# Fitting a nanobody to PurS

An arginine sits on a helix of PurS, next to a strand of the protein's sheet, offering a binder both a charged tip and a long stem to lean on. The target was this phosphoribosylformylglycinamidine synthase subunit, from cyanobacteria. All structures and binding outcomes here were computed, not measured.

Target sequence: MPLFNARVQVSLRPSVLDPAGEATRAAAARLGVEGVKRLRIGKAIELDLEAPDRATAQARLKLLSDRLLANPVIEDWSLDLAEAG

Starting nanobody: QVQLQESGGGLVAAGGSLRLSCAASGNSFSRLIMGWYRQAPGKERELVASITSEGETNYADSVKGRFTISRDNAKNTVYLAMASLKPEDTAVYYCAASNRWRLNRSGDIEILPDYWGQGTQVTVSS

A model of the two together, with the target as the first chain:
């Protein structure tokens, strides 16, 4: 059965406050790193999935991203997918 | 590695037809998503057509109904049949192959080409 490599990027929607991002931005200024105007923190999730074909793998990873990996109220996601060689 | 070589370009009168071929070398052709891109002078390279390993096709709106992408896995070859050619179709046409694609939450799919051919010139005269 084919193996697929997936990377899911999850980020807060632009309208959602990111207190961790702001705290990190402020900490950067204290380190003397100038010019950071905006800082947002997200998740990168990597996984491998066995599936019979590309369309099935994509459907399963979309379901996983929509229902588990991202909070649909406050986050967006994108998925990079490749069939492992 | 995959190596791609295009052929079949040339000069053709408006309303005419051409068939481009792209021969792939290396293993794994049957698992790759294949595509044709084009780049006109002064413009960015754009997707013309793509075909998945399962045979599912996608076309740019500007070529729907006139161009047909197909693949022959036994010959490791992808084709672009171009009909009803217009001067606006004048461009260098590139074969591309991809092991990767991107999906966003809204369902848009973007092919992420890993390999490119050298290109073949298509010139459509009025």
């Amino acid at each position: 059965m084919p193996l697929f490599n997936a990377r899911v990027q999850v980020s807060l929607r632009p309208s959602v406050l990111d207190p961790a991002g702001e705290a990190t931005r402020a900490a950067a200024a204290r380190l003397g790193v100038e010019g950071v105007k905006r800082l947002r923190i997200g998740k990168a999730i990597e996984l491998d999935l066995e599936a019979p074909d590309r369309a099935t793998a994509q459907a399963r990873l979309k379901l996983l991203s929509d229902r588990l990996l991202a909070n649909p109220v406050i986050e967006d996601w994108s998925l990079d997918l490749a069939e492992a060689g | 590695q995959v190596q791609l070589q295009e052929s079949g370009g040339g000069l053709v009168a408006a309303g005419g037809s051409l068939r481009l071929s792209c021969a792939a070398s290396g293993n794994s052709f049957s698992r790759l998503i294949m595509g044709w891109y084009r780049q006109a002078p002064g413009k960015e390279r754009e997707l013309v057509a793509s075909i998945t390993s399962e045979g599912e096709t996608n076309y740019a709106d500007s070529v729907k109904g006139r161009f047909t992408i197909s693949r022959d896995n036994a010959k490791n070859t992808v084709y672009l049949a171009m009909a009803s050619l217009k001067p606006e179709d004048t461009a260098v046409y590139y074969c591309a192959a991809s092991n990767r694609w991107r999906l966003n939450r809204s369902g848009d799919i973007e092919i992420l080409p890993d390999y490119w051919g050298q290109g073949t010139q298509v010139t459509v005269s009025s």

Numbering runs sequentially along each chain, not by an antibody scheme. Changed residues are the binder's, and the partners they touch are the target's. Each trial modified the baseline, the best design up to then.

## Asn99→Phe

Asn99, in the CDR3 loop, hydrogen-bonded to the backbone of Glu83. The predicted verdict on phenylalanine was an equivalent binder, so the baseline stood. Phe99 reached Glu83 through its own backbone, suggesting the amide side chain was dispensable.

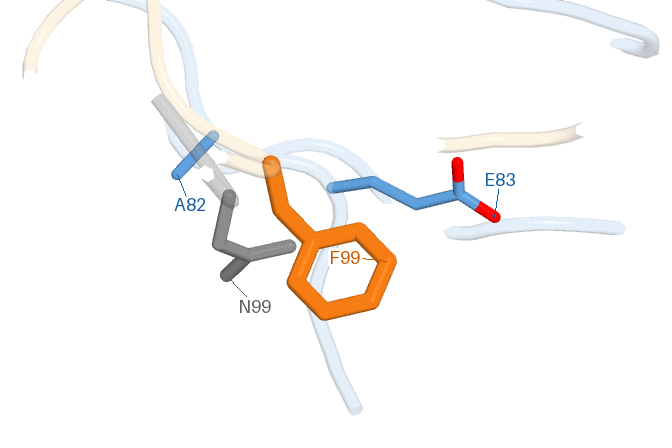
Asn99→Phe near Ala82 and Glu83, with the old side chain gray, the new one orange and target residues blue. Each close-up shows one of several predicted models, with close polar atoms joined by dashes; the text counts only contacts that most of the models share.

## Arg100→Tyr

Arg100, also in CDR3, rested against Ala82. Under this change, predicted affinity fell sharply. No reliable binding geometry emerged, and the modest original contact did not explain why.

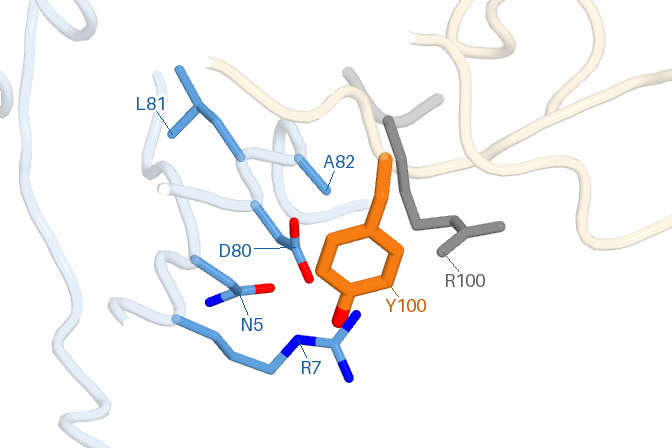
Arg100→Tyr beside target Asp80, Leu81 and Ala82.

## Asn104→Tyr and Asp114→Glu

In CDR3, Asn104 grazed Trp77 and Ser78, while Asp114 had no lasting partner. Set against the baseline, the variant was a stronger predicted binder and replaced it. Tyr104 lay against Ser78 and Glu114 stayed clear. The ring's broader surface may have helped, though neither change was tested alone.

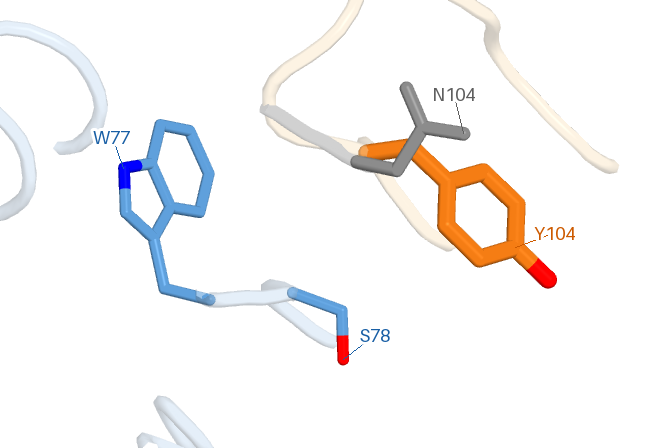
Asn104→Tyr beside target Trp77 and Ser78.

## Glu54→Ser and Leu112→Val

The binder's Glu54, in CDR2, formed a salt bridge with the target's Arg54 and hydrogen-bonded to the backbone there and at Ala55. Leu112 brushed Asp80. Following these changes, the modelled complex was less stable. Ser54 hardly reached Arg54 and Val112 lost touch, so both may have been too short.

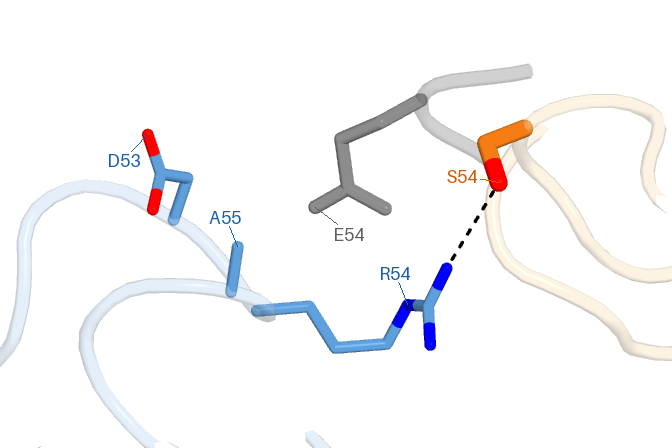
Glu54→Ser near target Asp53, Arg54 and Ala55.

## Thr52→Ser, Asn99→Asp, Arg102→Leu and Leu103→Pro

Thr52 touched Arg54, Asn99 bonded to Glu83, and Arg102 formed a salt bridge with Asp80. Leu103 nestled among Gln58, Lys62, Trp77 and Leu79, pairing backbones with the last. The changes made predicted binding much weaker, with no dependable placement. Proline lacks the backbone NH used in strand pairing and leucine cannot form a salt bridge, making both plausible culprits.

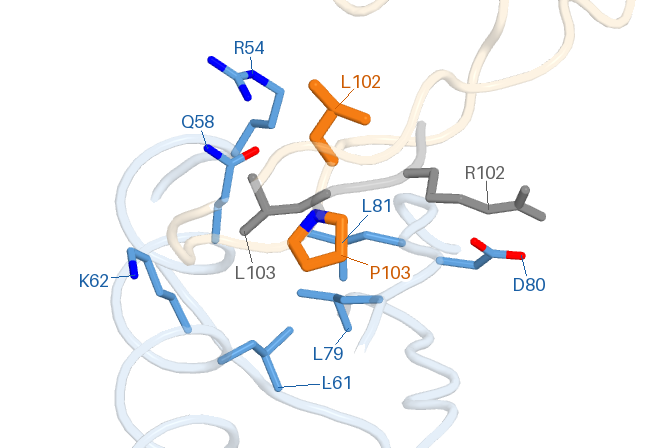
Leu103→Pro and Arg102→Leu, overlaid on the earlier pose near target Gln58, Leu79 and Asp80.

## Trp101→Asn

Trp101, in CDR3, lay against Phe4, Arg54 and Leu81, hydrogen-bonded to Gln58 and paired backbones with Leu81. The model suggested that asparagine left affinity higher than before, and it joined the baseline.

Asn101 kept the Gln58 and Leu81 bonds and added one to Arg54. That target arginine lost its salt bridges to the binder's Glu54 and Glu56, but met the binder's Ile33 and the backbone of Asn99. A small polar side chain apparently let it settle into a better position.

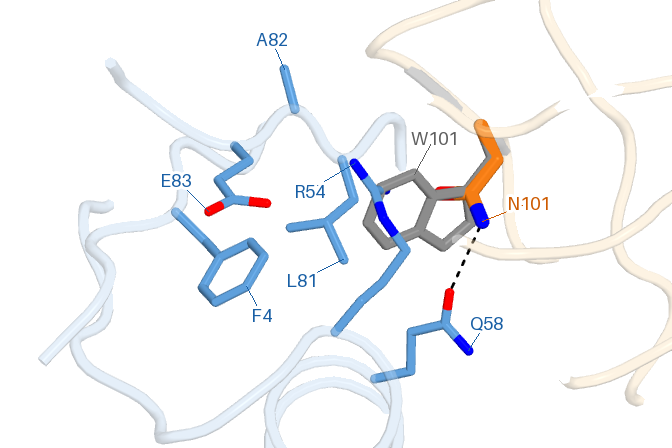
Trp101→Asn among target Phe4, Arg54, Gln58 and Leu81.

## Ser53→Gly, Asn101→Trp, Arg105→Lys and Ile109→Val

Ser53 had no steady partner, Asn101 held Arg54 and Gln58, and Ile109 skimmed Gln58. Arg105 paired backbones with Trp77 and formed a salt bridge with Asp76, close to the like-charged Arg13. The predicted verdict was an impaired binder. Lys105 kept the bridge, but Trp101 gave up the hydrogen bond to Arg54, so undoing the previous gain was the likeliest cause.

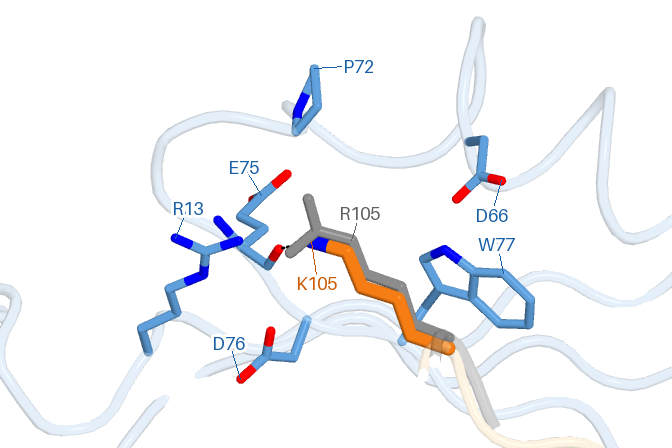
Arg105→Lys near target Arg13, Asp76 and Trp77.

## Arg105→His and Ile109→Asp

Arg105 lay against Asp76 and Trp77, while Ile109 only just met Gln58. Under this pair, computed affinity dropped steeply and no convincing pose remained. Histidine may have fitted poorly, or aspartate may have unsettled CDR3.

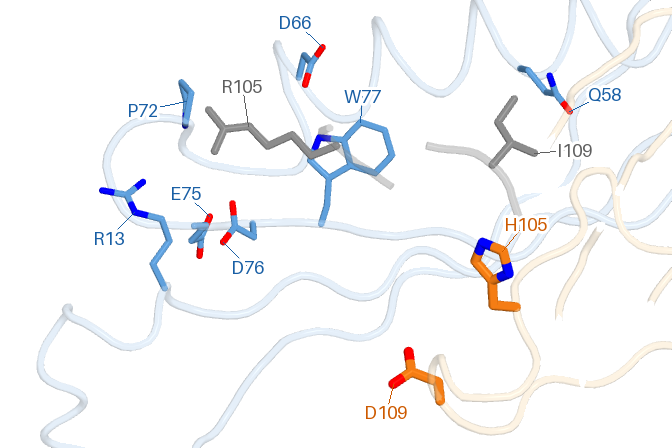
Arg105→His and Ile109→Asp, overlaid on the earlier pose near target Gln58, Asp76 and Trp77.

## Arg105→Ser

Arg105 still had its salt bridge to Asp76. Set against the baseline, the serine variant was predicted to bind about equally and was not kept. Ser105 preserved the Trp77 pairing and added a hydrogen bond to that backbone. This, or less repulsion from Arg13, may have offset the lost bridge.

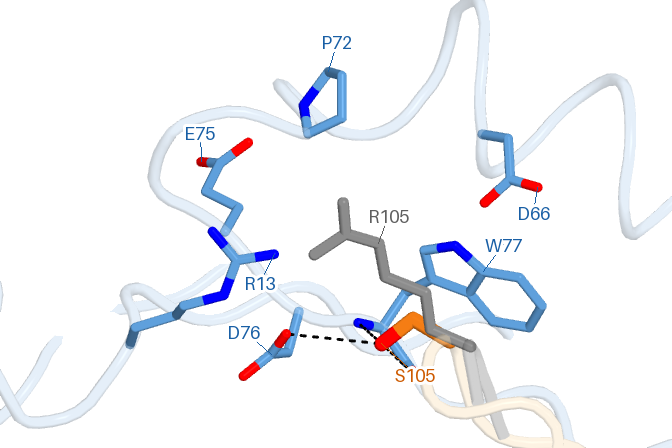
Arg105→Ser near target Arg13, Asp76 and Trp77.

## Ser53→Arg, Glu54→Asp and Arg100→Tyr

Ser53 was unengaged, the binder's Glu54 touched the target's Asp53 and Arg54, and Arg100 contacted Asp80 and Ala82. Following these changes, the modelled complex was more stable and became the baseline.

Arg53 formed a salt bridge with Glu83, a possible source of the gain. Asp54 merely stayed near the like-charged Asp53, and Tyr100 rested on Ala82. That tyrosine had fared badly alone in the starting design, so its effect evidently depended on its surroundings.

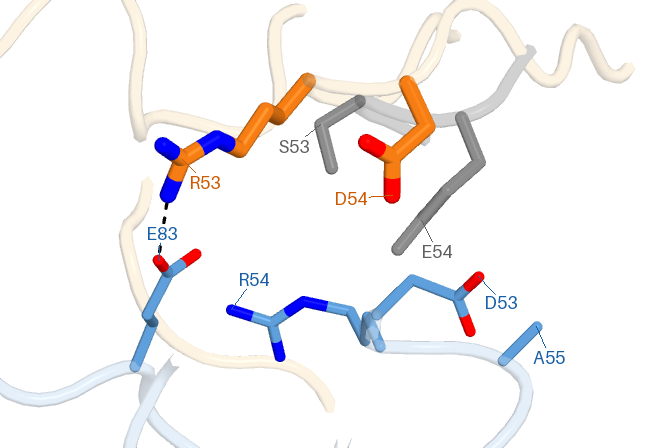
Glu54→Asp and Ser53→Arg near target Asp53, Arg54 and Glu83.

## Arg102→Tyr, Leu103→Ile, Arg105→Met and Ile109→Tyr

Arg102 bridged to Asp80, Leu103 and Arg105 paired with the target's strand, and Ile109 brushed Gln58. The changes made predicted binding far weaker, leaving no trustworthy pose. Losing the Asp80 bridge or reshaping the side chain at 103 could have been responsible.

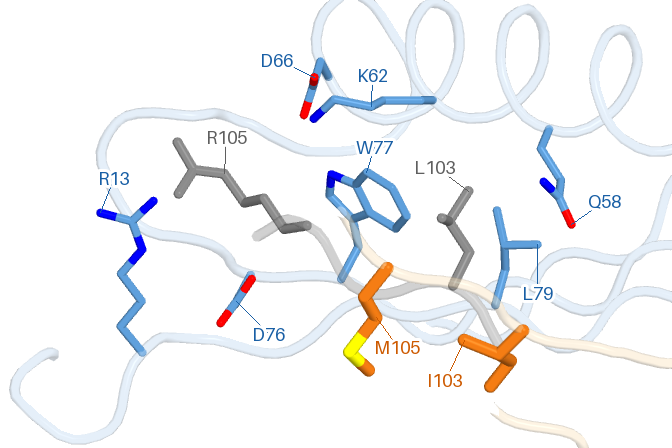
Arg105→Met and Leu103→Ile, overlaid on the earlier pose near target Gln58, Trp77 and Leu79.

## Arg53→Phe, Asp54→Arg, Arg105→Lys and Ile109→Phe

The binder's Arg53 held Glu83, its Asp54 sat near Asp53, Arg105 lay on Asp76 and Trp77, and Ile109 grazed Gln58. The model suggested that affinity ended up far lower, without settling on a pose. An arginine at binder position 54 might have repelled the target's Arg54, though any of these changes could have contributed.

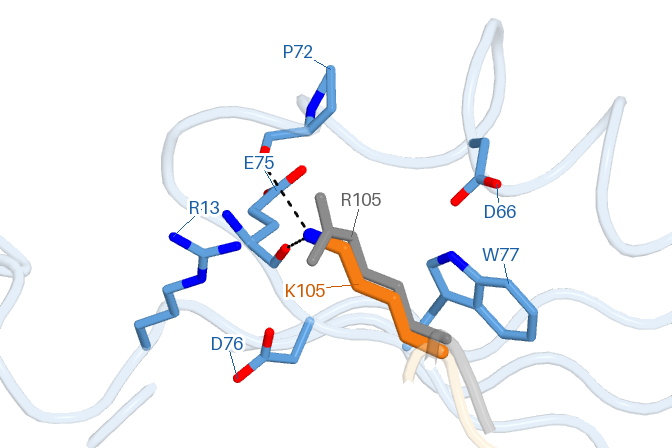
Arg105→Lys near target Arg13, Asp76 and Trp77.

## Arg102→Gln and Tyr104→Asn

Arg102 was paired with Asp80, and Tyr104 covered Ser78. The predicted verdict was a severely impaired binder with no reliable placement. Earlier designs had docked with Asn104, so suspicion fell mainly on losing the charge at 102.

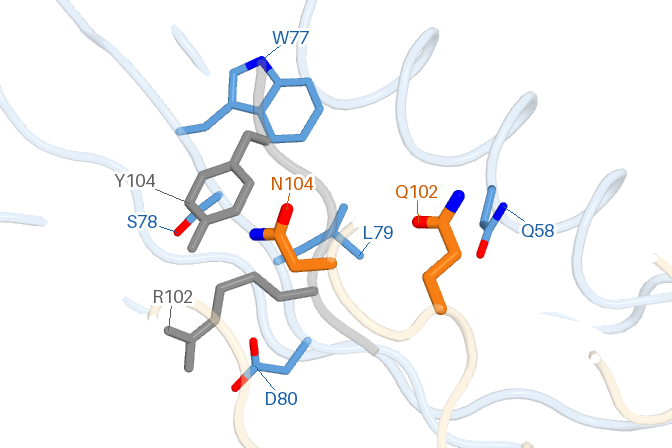
Arg102→Gln and Tyr104→Asn, overlaid on the earlier pose along target Ser78, Leu79 and Asp80.

## Asn99→Phe and Arg105→Ser

Asn99 touched Arg54, Ala82 and Glu83, while Arg105 contacted Lys62, Asp76 and Trp77. Under these changes, predicted affinity moved downward. Phe99 kept only its backbone bond to Arg54, and Ser105 held only Trp77. Each had been neutral alone in an earlier baseline, but here the lost contacts may have added up.

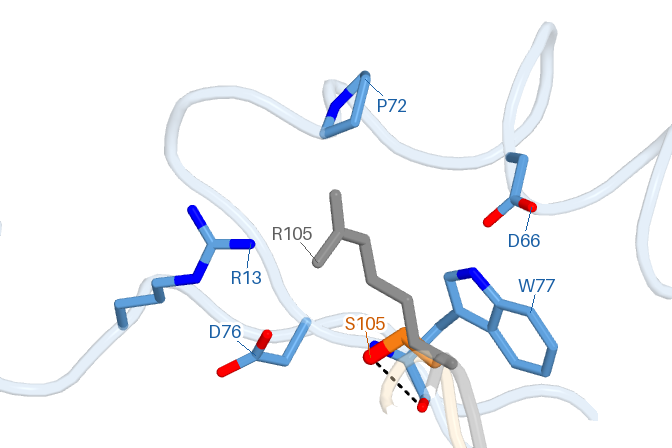
Arg105→Ser beside target Asp76 and Trp77.

## Arg53→Ser, Glu56→Gln, Asn99→Phe and Arg105→Ser

Arg53 bridged to Glu83 and Glu56 skimmed Ala55, while Asn99 and Arg105 had the contacts just described. Set against the baseline, this variant was a stronger predicted binder and took its place.

Gln56 lay on Ala55 and hydrogen-bonded to Gln58, Ser105 added a bond to Asp76, and Ser53 gave up the salt bridge. As in the previous trial, the binder's Arg31 engaged the backbone of Glu83. Only the CDR2 changes at 53 and 56 separated the two variants, so together they made the difference, perhaps through glutamine's new grip on the helix.

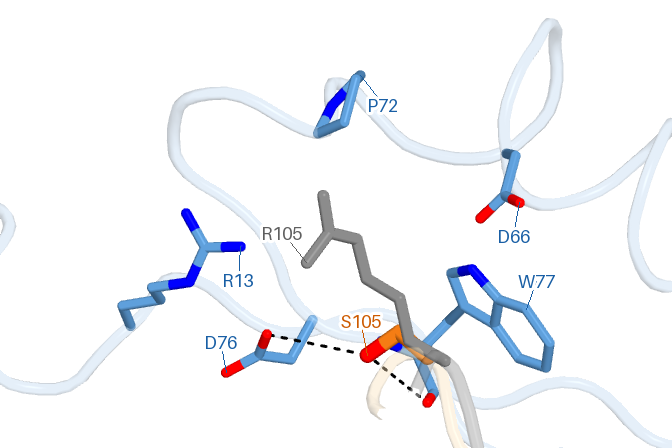
Arg105→Ser with target Arg13, Asp76 and Trp77.

## Ile33→Ala

Ile33, in CDR1, pressed against Arg54. Following the change, the modelled complex was much less stable. Ala33 made no steady contact, and the binder's Thr52 and Asp54 also lost contacts with that arginine. Isoleucine's bulk probably held it in place for its other partners.

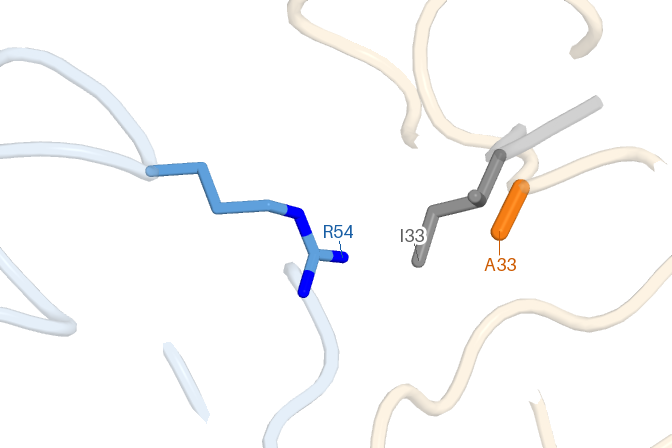
Ile33→Ala beside target Arg54.

## Asn101→Ile

Asn101 hydrogen-bonded to Arg54 and Gln58. Isoleucine made predicted binding far weaker. Backbone pairing with Leu81 survived, but both side-chain bonds vanished, as did the bond from the binder's Phe99 to Arg54. This spot appeared to need a polar partner, a role even tryptophan had partly filled.

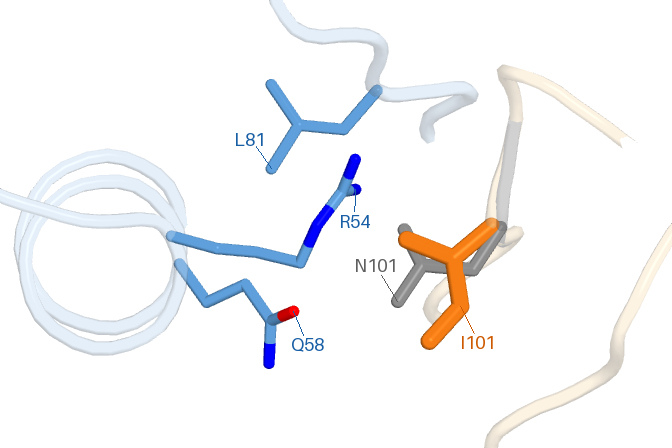
Asn101→Ile among target Arg54, Gln58 and Leu81.

## What PurS asks of a binder

The best design came from the trial combining Arg53→Ser, Glu56→Gln, Asn99→Phe and Arg105→Ser. It also carried Glu54→Asp, Arg100→Tyr, Trp101→Asn, Asn104→Tyr and Asp114→Glu. It was predicted to bind far better than the start, with a confidently modelled interface.

Final nanobody: QVQLQESGGGLVAAGGSLRLSCAASGNSFSRLIMGWYRQAPGKERELVASITSDGQTNYADSVKGRFTISRDNAKNTVYLAMASLKPEDTAVYYCAASFYNRLYSSGDIEILPEYWGQGTQVTVSS

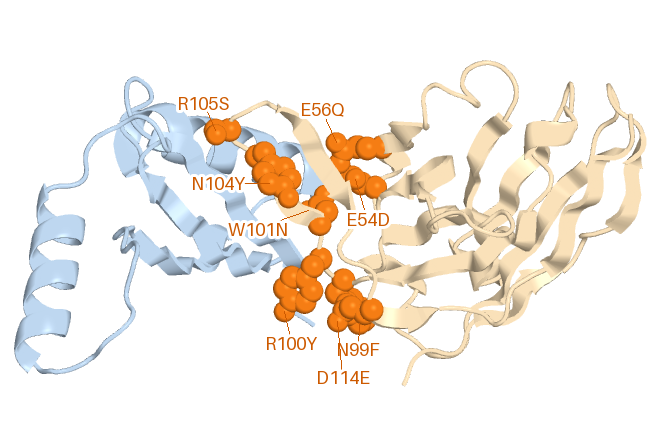
The final complex, with the target pale blue, the binder pale orange and side chains that differ from the start as orange spheres.

The predictions favored a CDR3 running alongside the target's strand, with binder residues 101, 103 and 105 pairing backbones with Leu81, Leu79 and Trp77. Along it, they favored arginine at 102 for Asp80 and leucine at 103 against Gln58 and Leu79, although neither was changed alone. Tyrosine at 104 covered Ser78, and position 105 accepted either arginine or serine.

On the helix, the target's Arg54 was best served by a bulky hydrophobic residue at binder position 33 and a small polar amide at 101, which also reached Gln58. Glutamine at 56 suited the same helix, and salt bridges to Arg54 were not required.

The predictions argued most clearly against shrinking Ile33 or making position 101 purely hydrophobic. Less directly, they discouraged removing the charge at 102 or putting proline in the paired strand. Changes at 99, 100 and 105 fared differently in different designs, so they are best judged in combination.